Biochemist: The target is a bacterial protein containing a BLUF domain: MELTHCIYCSATTEEELSAEGLEAILEQSRTNNQKCDVTGILLFESGAFFQVLEGDEAVVDALYRKIEMDPRHQRVTKLISEPIEERAFGEWSMGYPKVSTKDLQEIEGLNDFFARGNSFMDLEEGRAKVLLDAFKKGKWRV

The starting binder is a nanobody: QVQLVESGGGLVQAGGSLRLSCAASGSISKFEAIGWYRQAPGKQRELVAAIDRRGSTKYADSVKGRFTLSRDNAKNTVYLQMNSLKPEDTAVYYCNVADDGSYWGQGTQVTVSS

Predicted structure:
């Protein structure tokens, strides 16, 4: 087993995803992740997702293909895929720290990225790591 | 282990059509979804289209309205009908499923001349 994290972004197929729609995505993710010893977090803001999956490389790769094929996601883009020494989010099959646009604008190291109207879909590897590090610190643990 | 074999690629003029086939070594009805991907030289492999067990389809924005995905469970085959082809569609096309232990095949080359 090689412990890996895969970090990706995607856009919802609905301009305004309902609370019920988001909960359905979260429940399915938690169920799938529990079955295969995967952990991670999901962020959702302004019609875009940012997800981290942690687990065995082959299992994470298979889950990523499942997400790519999910009609509730569009433009699924892998930002980072690399070995890791330990899980950052091991207590959650899929954690969901609720964030607002204002919360995102206050993250150190991202400067005015979100203030300029960028979304998760505009992230590149460097900014994705800054965002990941902010949530590793537990700043938005709820 | 699922074995998937792609076929149906070729050289075609812009505006033309091709039908790709993804033949599975076993039953495809058990997979949650089957997808077609493509990879142009120097680019990442990208999802083009997917079809789930219920028949629901998903398409990349660049191919919507031009490509149609279907499946034949009796033949264990998934088809990608590609119409109104553009030079930008030139790539090696692959199929795959979201399952542990699946592998990328050799793919099938599609070349669209201008």
């Amino acid at each position: 087993m090689e412990l890996t994290h895969c970090i990706y972004c995607s856009a919802t197929t609905e301009e305004e995803l309902s609370a019920e729609g988001l909960e359905a995505i979260l429940e399915q993710s938690r169920t799938n992740n529990q079955k295969c010893d995967v952990t991670g977090i999901l962020l959702f803001e302004s019609g875009a997702f940012f997800q981290v999956l942690e687990g065995d490389e082959a299992v994470v790769d298979a889950l990523y293909r499942k997400i790519e094929m999910d009609p509730r996601h569009q433009r699924v883009t892998k930002l980072i895929s690399e070995p890791i020494e330990e899980r950052a989010f091991g207590e959650w099959s899929m954690g969901y720290p609720k964030v607002s646009t204002k919360d995102l604008q206050e993250i150190e190291g991202l400067n005015d990225f979100f203030a300029r109207g960028n979304s998760f879909m505009d992230l590149e590897e460097g900014r994705a790591k800054v965002l990941l590090d902010a949530f590793k610190k537990g700043k938005w643990r709820v | 282990q699922v074995q998937l074999v792609e076929s149906g690629g070729g050289l075609v003029q812009a505006g033309g059509s091709l039908r790709l086939s993804c033949a599975a070594s076993g039953s495809i009805s058990k997979f949650e979804a089957i997808g077609w991907y493509r990879q142009a030289p120097g680019k990442q492999r990208e999802l083009v289209a997917a079809i789930d067990r219920r028949g629901s389809t998903k398409y990349a924005d660049s191919v919507k309205g031009r490509f149609t995905l279907s499946r034949d469970n009796a033949k264990n085959t998934v088809y990608l009908q590609m119409n109104s082809l553009k030079p930008e569609d030139t790539a090696v096309y692959y199929c795959n499923v979201a399952d542990d232990g699946s592998y990328w095949g050799q793919g099938t080359q599609v070349t669209v001349s201008s």

Where do they meet?

Structural biologist: At a target helix carrying R65, K66, E68 and M69, and the loop after it. The binder's A33, Y37, L47 and A50 surround M69, its K58 reaches the loop, and CDR3 lies against R65 and K66. Numbering is sequential along each chain, not by an antibody scheme. All structures and binding effects here are computed, presumably reasonable guesses rather than measurements.

Biochemist: The first step is G101Y, at a CDR3 glycine with no lasting target contact. How does it alter the interaction?

Structural biologist: The predicted interaction is enhanced. Y101 rests against the target's A58 and V59, probably covering nonpolar surface that glycine leaves bare. The binder's E32, A33 and D99 gain contacts with target K66, while V97 and S102 lose hydrogen bonds to R65. This becomes the template, the best design so far, on which mutations are made.

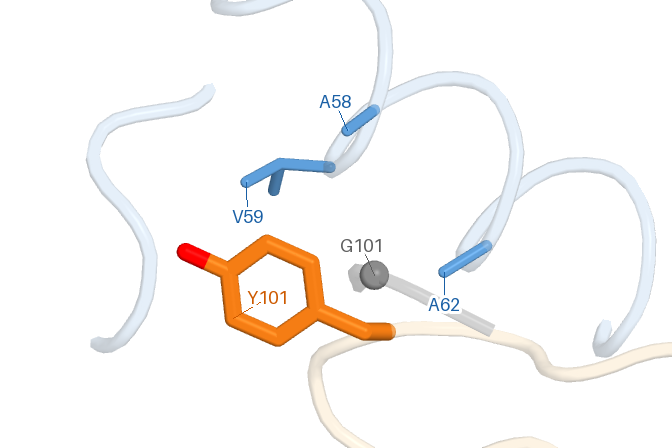
G101Y beside target A58, V59 and A62, with the old side chain gray, the new one orange and target residues blue. These views use one predicted model apiece and draw its polar contacts as dashes; only those that persist from model to model count as bonds in the text.

Biochemist: D52 in CDR2 grazes the target's P71. Up, down or flat after D52T?

Structural biologist: Down, in the prediction. Threonine settles against P71 and binder V97 regains its bond to R65, but A33 and D99 lose target K66, and S102 leaves A62. Those losses may outweigh the gains.

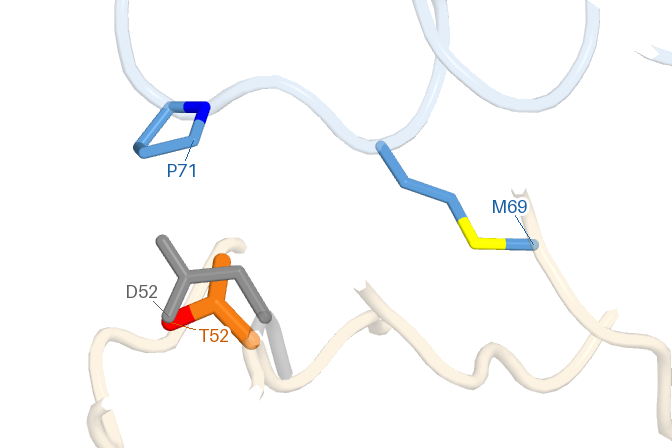
D52T with target M69 and P71.

Biochemist: R54 in CDR2 has no consistent partner on the target. Which direction does binding move with R54G?

Structural biologist: Downward, as modelled. Glycine makes no contact either. CDR3 gains contacts with target R65 and K66, while the binder's E32 and A33 lose K66, suggesting an indirect effect on how the loops sit.

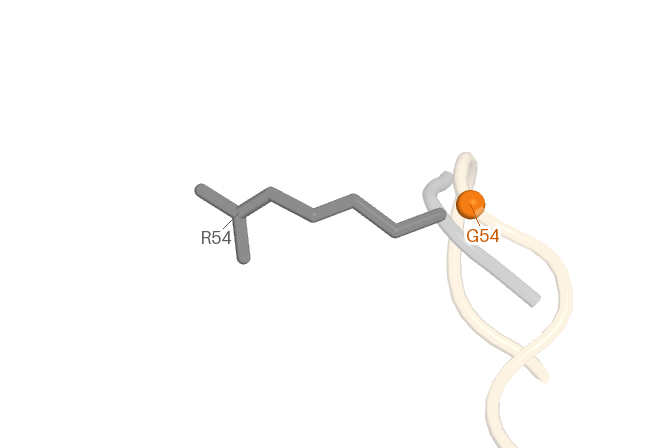
R54G, with no target residue near enough to draw.

Biochemist: In the template, CDR3's S102 hydrogen-bonds to target D61 and touches A62. Does S102D hold on as well?

Structural biologist: No, it is predicted to hold less well. The new carboxylate sits near D61, where like charges probably repel, and binder A33 loses target K66.

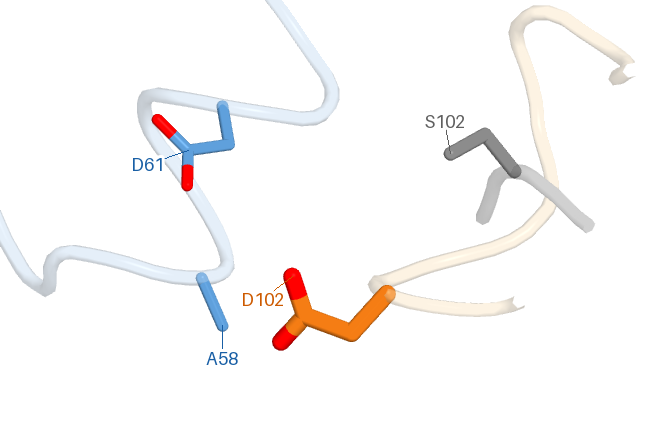
S102D with target A58 and D61.

Biochemist: A98 in CDR3 lies against the target's K66. If we swap in A98D, does the binder hold any differently?

Structural biologist: Yes, its predicted hold falls sharply, and no reliable binding arrangement emerges. An acid near lysine sounds attractive, but this spot may lack the room or the water that a carboxylate needs.

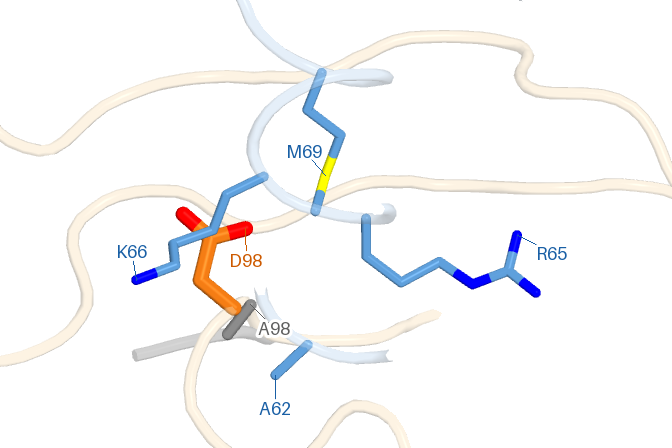
A98D with target A62, R65, K66 and M69.

Biochemist: How does S102R, replacing that serine beside target D61 and A62, alter the interaction?

Structural biologist: The computed interaction is greatly diminished, and the binder cannot be placed with confidence. Arginine could in principle pair with D61, but it is probably too bulky here.

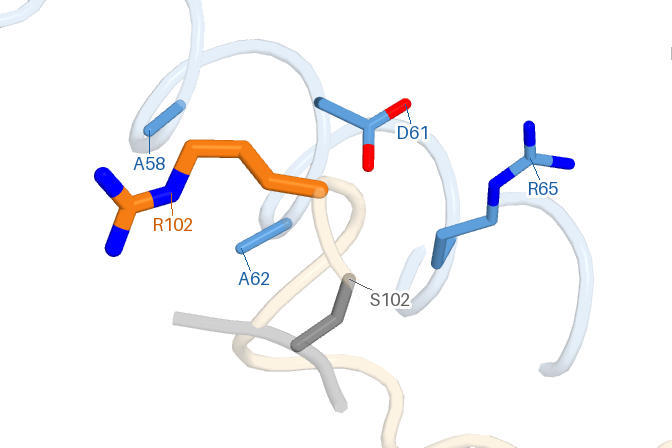
S102R with target A58, D61, A62 and R65.

Biochemist: A50 in CDR2 touches the target's M69. Up, down or flat after A50R?

Structural biologist: Far down, with no dependable complex predicted. Alanine likely leaves a nonpolar hollow for the methionine, which a long, charged side chain would crowd.

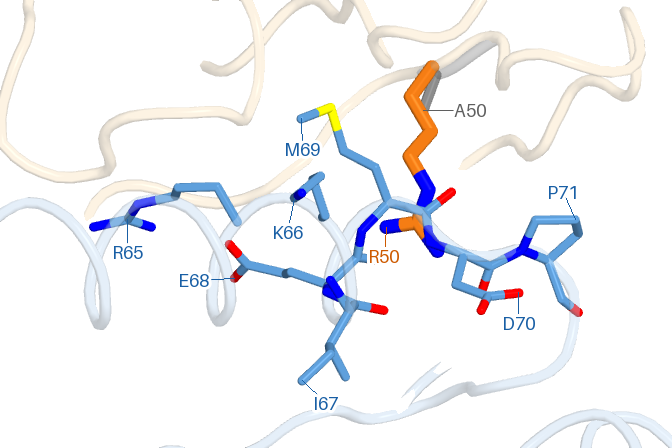
A50R with the target stretch from R65 to P71.

Biochemist: K58 in CDR2 hydrogen-bonds to the backbone of target E68, D70 and H73, and lies along M69 and P71. Which way does binding move with K58V?

Structural biologist: Steeply downward in the prediction, leaving the binder's position uncertain. Lysine's amino group suits the backbone carbonyls exposed where a helix ends, and valine presumably fails because it has neither the reach nor a side-chain donor.

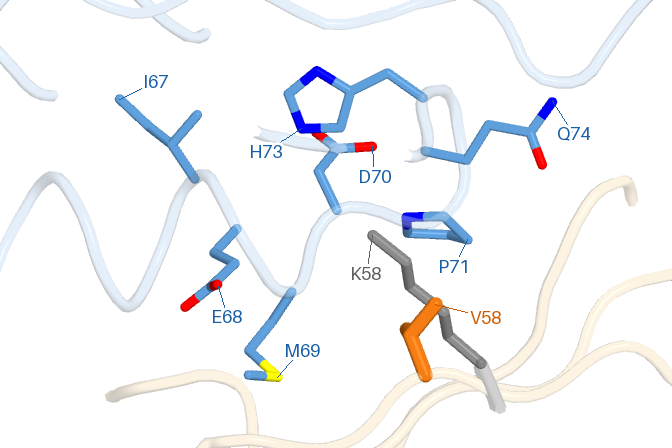
K58V with target E68, M69, D70, P71 and H73.

Biochemist: D100 in CDR3 forms a salt bridge with the target's K35. Does D100N still hold as well?

Structural biologist: No, it is expected to hold far less well, and no convincing complex appears. Asparagine keeps the shape but drops the charge, perhaps giving up the bridge with nothing in return.

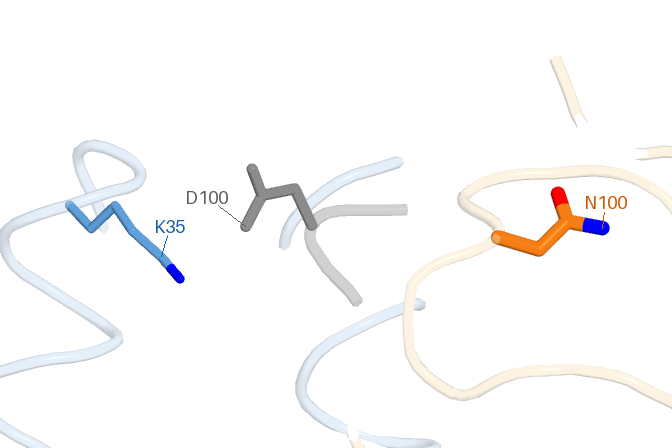
D100N with target K35.

Biochemist: If D100L replaces that same partner of target K35, is the hold any different?

Structural biologist: Yes, the modelled hold is much weaker. Leucine meets target C36, but the binder shifts: its A33 and D99 lose K66, and Y37 no longer nestles against E68. The branched side chain may fit only by displacing the rest.

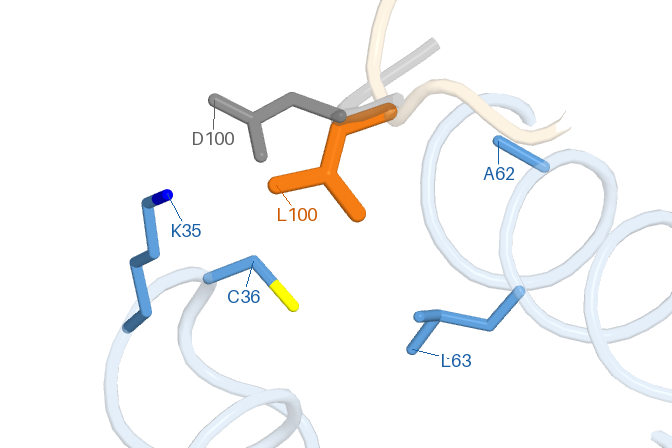
D100L with target K35, C36, A62 and L63.

Biochemist: What does S102M do to the interaction, given serine's contacts with target D61 and A62?

Structural biologist: It greatly diminishes the predicted interaction. Methionine only brushes target R65. Binder A98 gains M69, but contacts from E32, A33 and D99 to K66 are lost. Taken with the aspartate and arginine results, this suggests the position needs something small and uncharged.

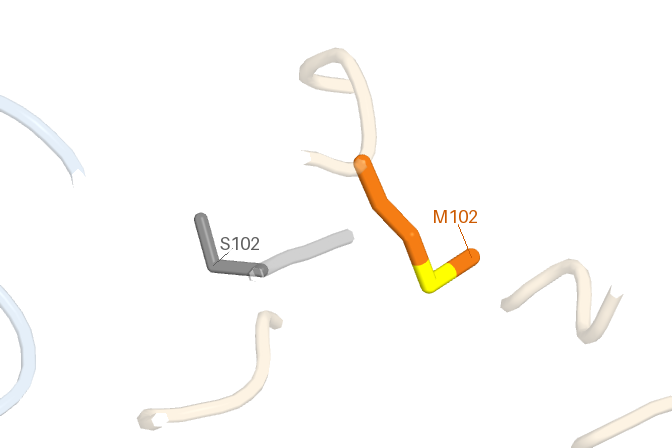
S102M, with no target residue near enough to draw.

Biochemist: Up, down or flat after D52S, at the aspartate skimming target P71?

Structural biologist: Far down, as computed. Serine finds no steady partner, and the binder's E32 and A33 lose target K66, salt bridge included. Since threonine also does worse, aspartate may help organize the binder's own loops.

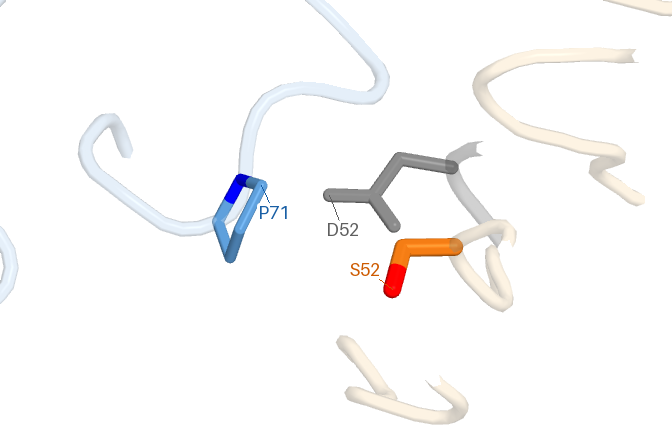
D52S with target P71.

Biochemist: Which direction does binding move with D100K, at the aspartate that pairs with target K35?

Structural biologist: Upward, by prediction. The bridge is gone, but K100 lies against target C36 and V59. Its flexible hydrocarbon stem plausibly covers that patch while its charged tip stays in water, a combination neither asparagine nor leucine offers. The template is now G101Y+D100K.

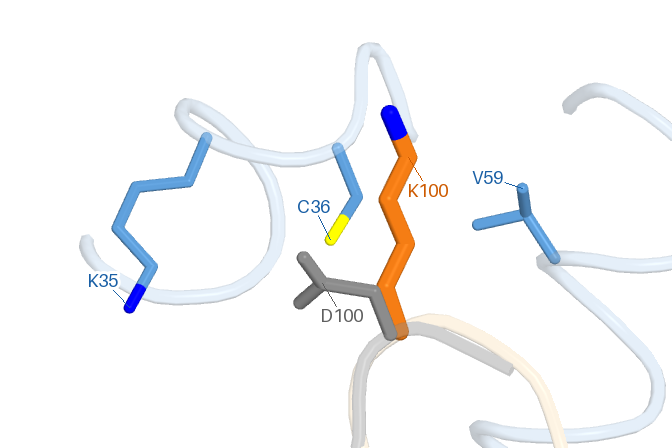
D100K with target K35, C36 and V59.

Biochemist: Binder K58 still bonds to the target backbone at E68, D70 and H73. Does K58L hold as well as this template?

Structural biologist: No, predicted binding is far poorer, with no trustworthy placement. Leucine is longer than valine but equally unable to supply those hydrogen bonds, so nonpolar bulk seems insufficient.

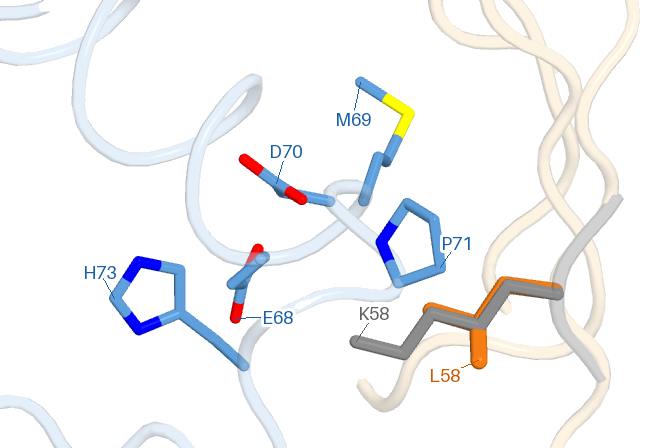
K58L with target E68, M69, D70, P71 and H73.

Biochemist: N96 in CDR3 lightly touches the target's R65 and M69. If we swap in N96D, does the hold change?

Structural biologist: Yes, the expected hold drops greatly. Aspartate sits against both residues and even forms a salt bridge with R65, yet binder A33 and D99 lose K66, and K58 loses M69. Burying a charge beside methionine may cost more than the bridge repays.

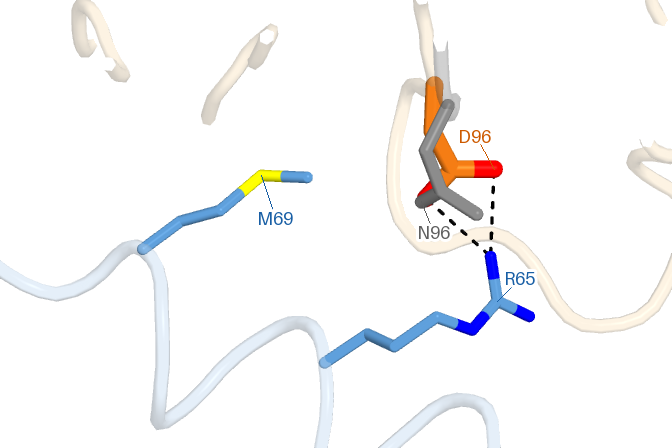
N96D with target R65 and M69.

Biochemist: Binder R54 has no steady target contact in this template either. How does R54G alter the interaction here?

Structural biologist: It leaves the predicted interaction essentially unaltered, and the template stays. Glycine again finds no partner. The same mutation hurts before D100K, so its effect seems to depend on the background, though contacts at this position don't explain why.

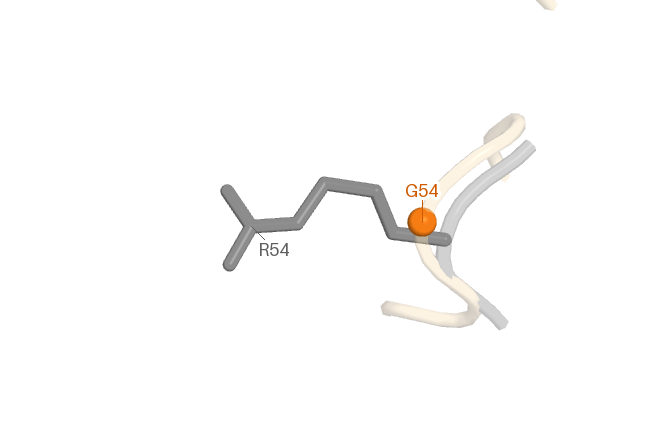
R54G, with no target residue within drawing range.

Biochemist: S56 in CDR2 just reaches the target's P71. Up, down or flat after S56A?

Structural biologist: About flat, as modelled. Alanine loses that glancing contact, which apparently contributes little. The mutation is not carried forward.

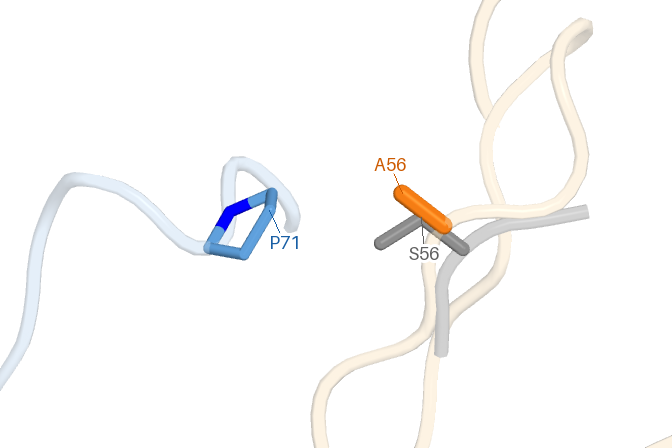
S56A with target P71.

Biochemist: Which design is best overall?

Structural biologist: G101Y+D100K, predicted to be far better than the start, with moderate confidence in its interface: QVQLVESGGGLVQAGGSLRLSCAASGSISKFEAIGWYRQAPGKQRELVAAIDRRGSTKYADSVKGRFTLSRDNAKNTVYLQMNSLKPEDTAVYYCNVADKYSYWGQGTQVTVSS

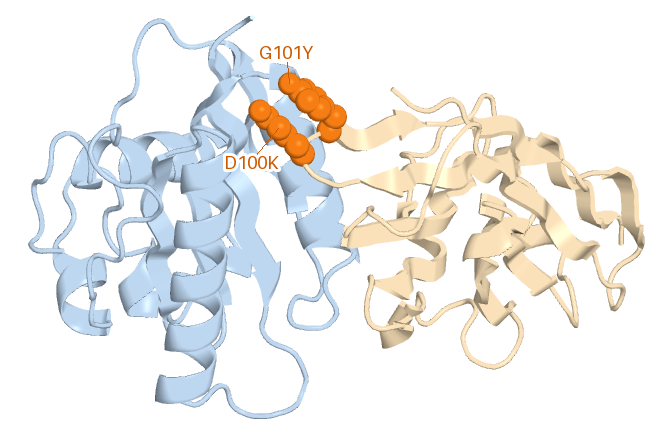
The final complex, with the target pale blue, the binder pale orange and the side chains from G101Y+D100K as orange spheres.

Biochemist: So what does this target want from a binder?

Structural biologist: The predictions favor a nonpolar seat for target M69, built from the binder's small A33 and A50 together with L47, and a lysine at binder position 58 to bond with the neighboring target backbone. Target K66 is held by the binder's acidic E32, by A33 and A98, and by the backbone of D99; many poorer variants lose part of that grip. From the framework, Y37 hydrogen-bonds to target E68 and W104 leans on R65.

In CDR3, they favor lysine at 100 and tyrosine at 101 to cover target C36, A58 and V59, with a small, neutral serine at 102. They also favor keeping binder D52, despite its scant contact. They argue against nonpolar replacements for K58, arginine at 50, acids at 96 or 98, asparagine or leucine at 100, and bulk or charge at 102, even where an opposite charge on the target lies close by.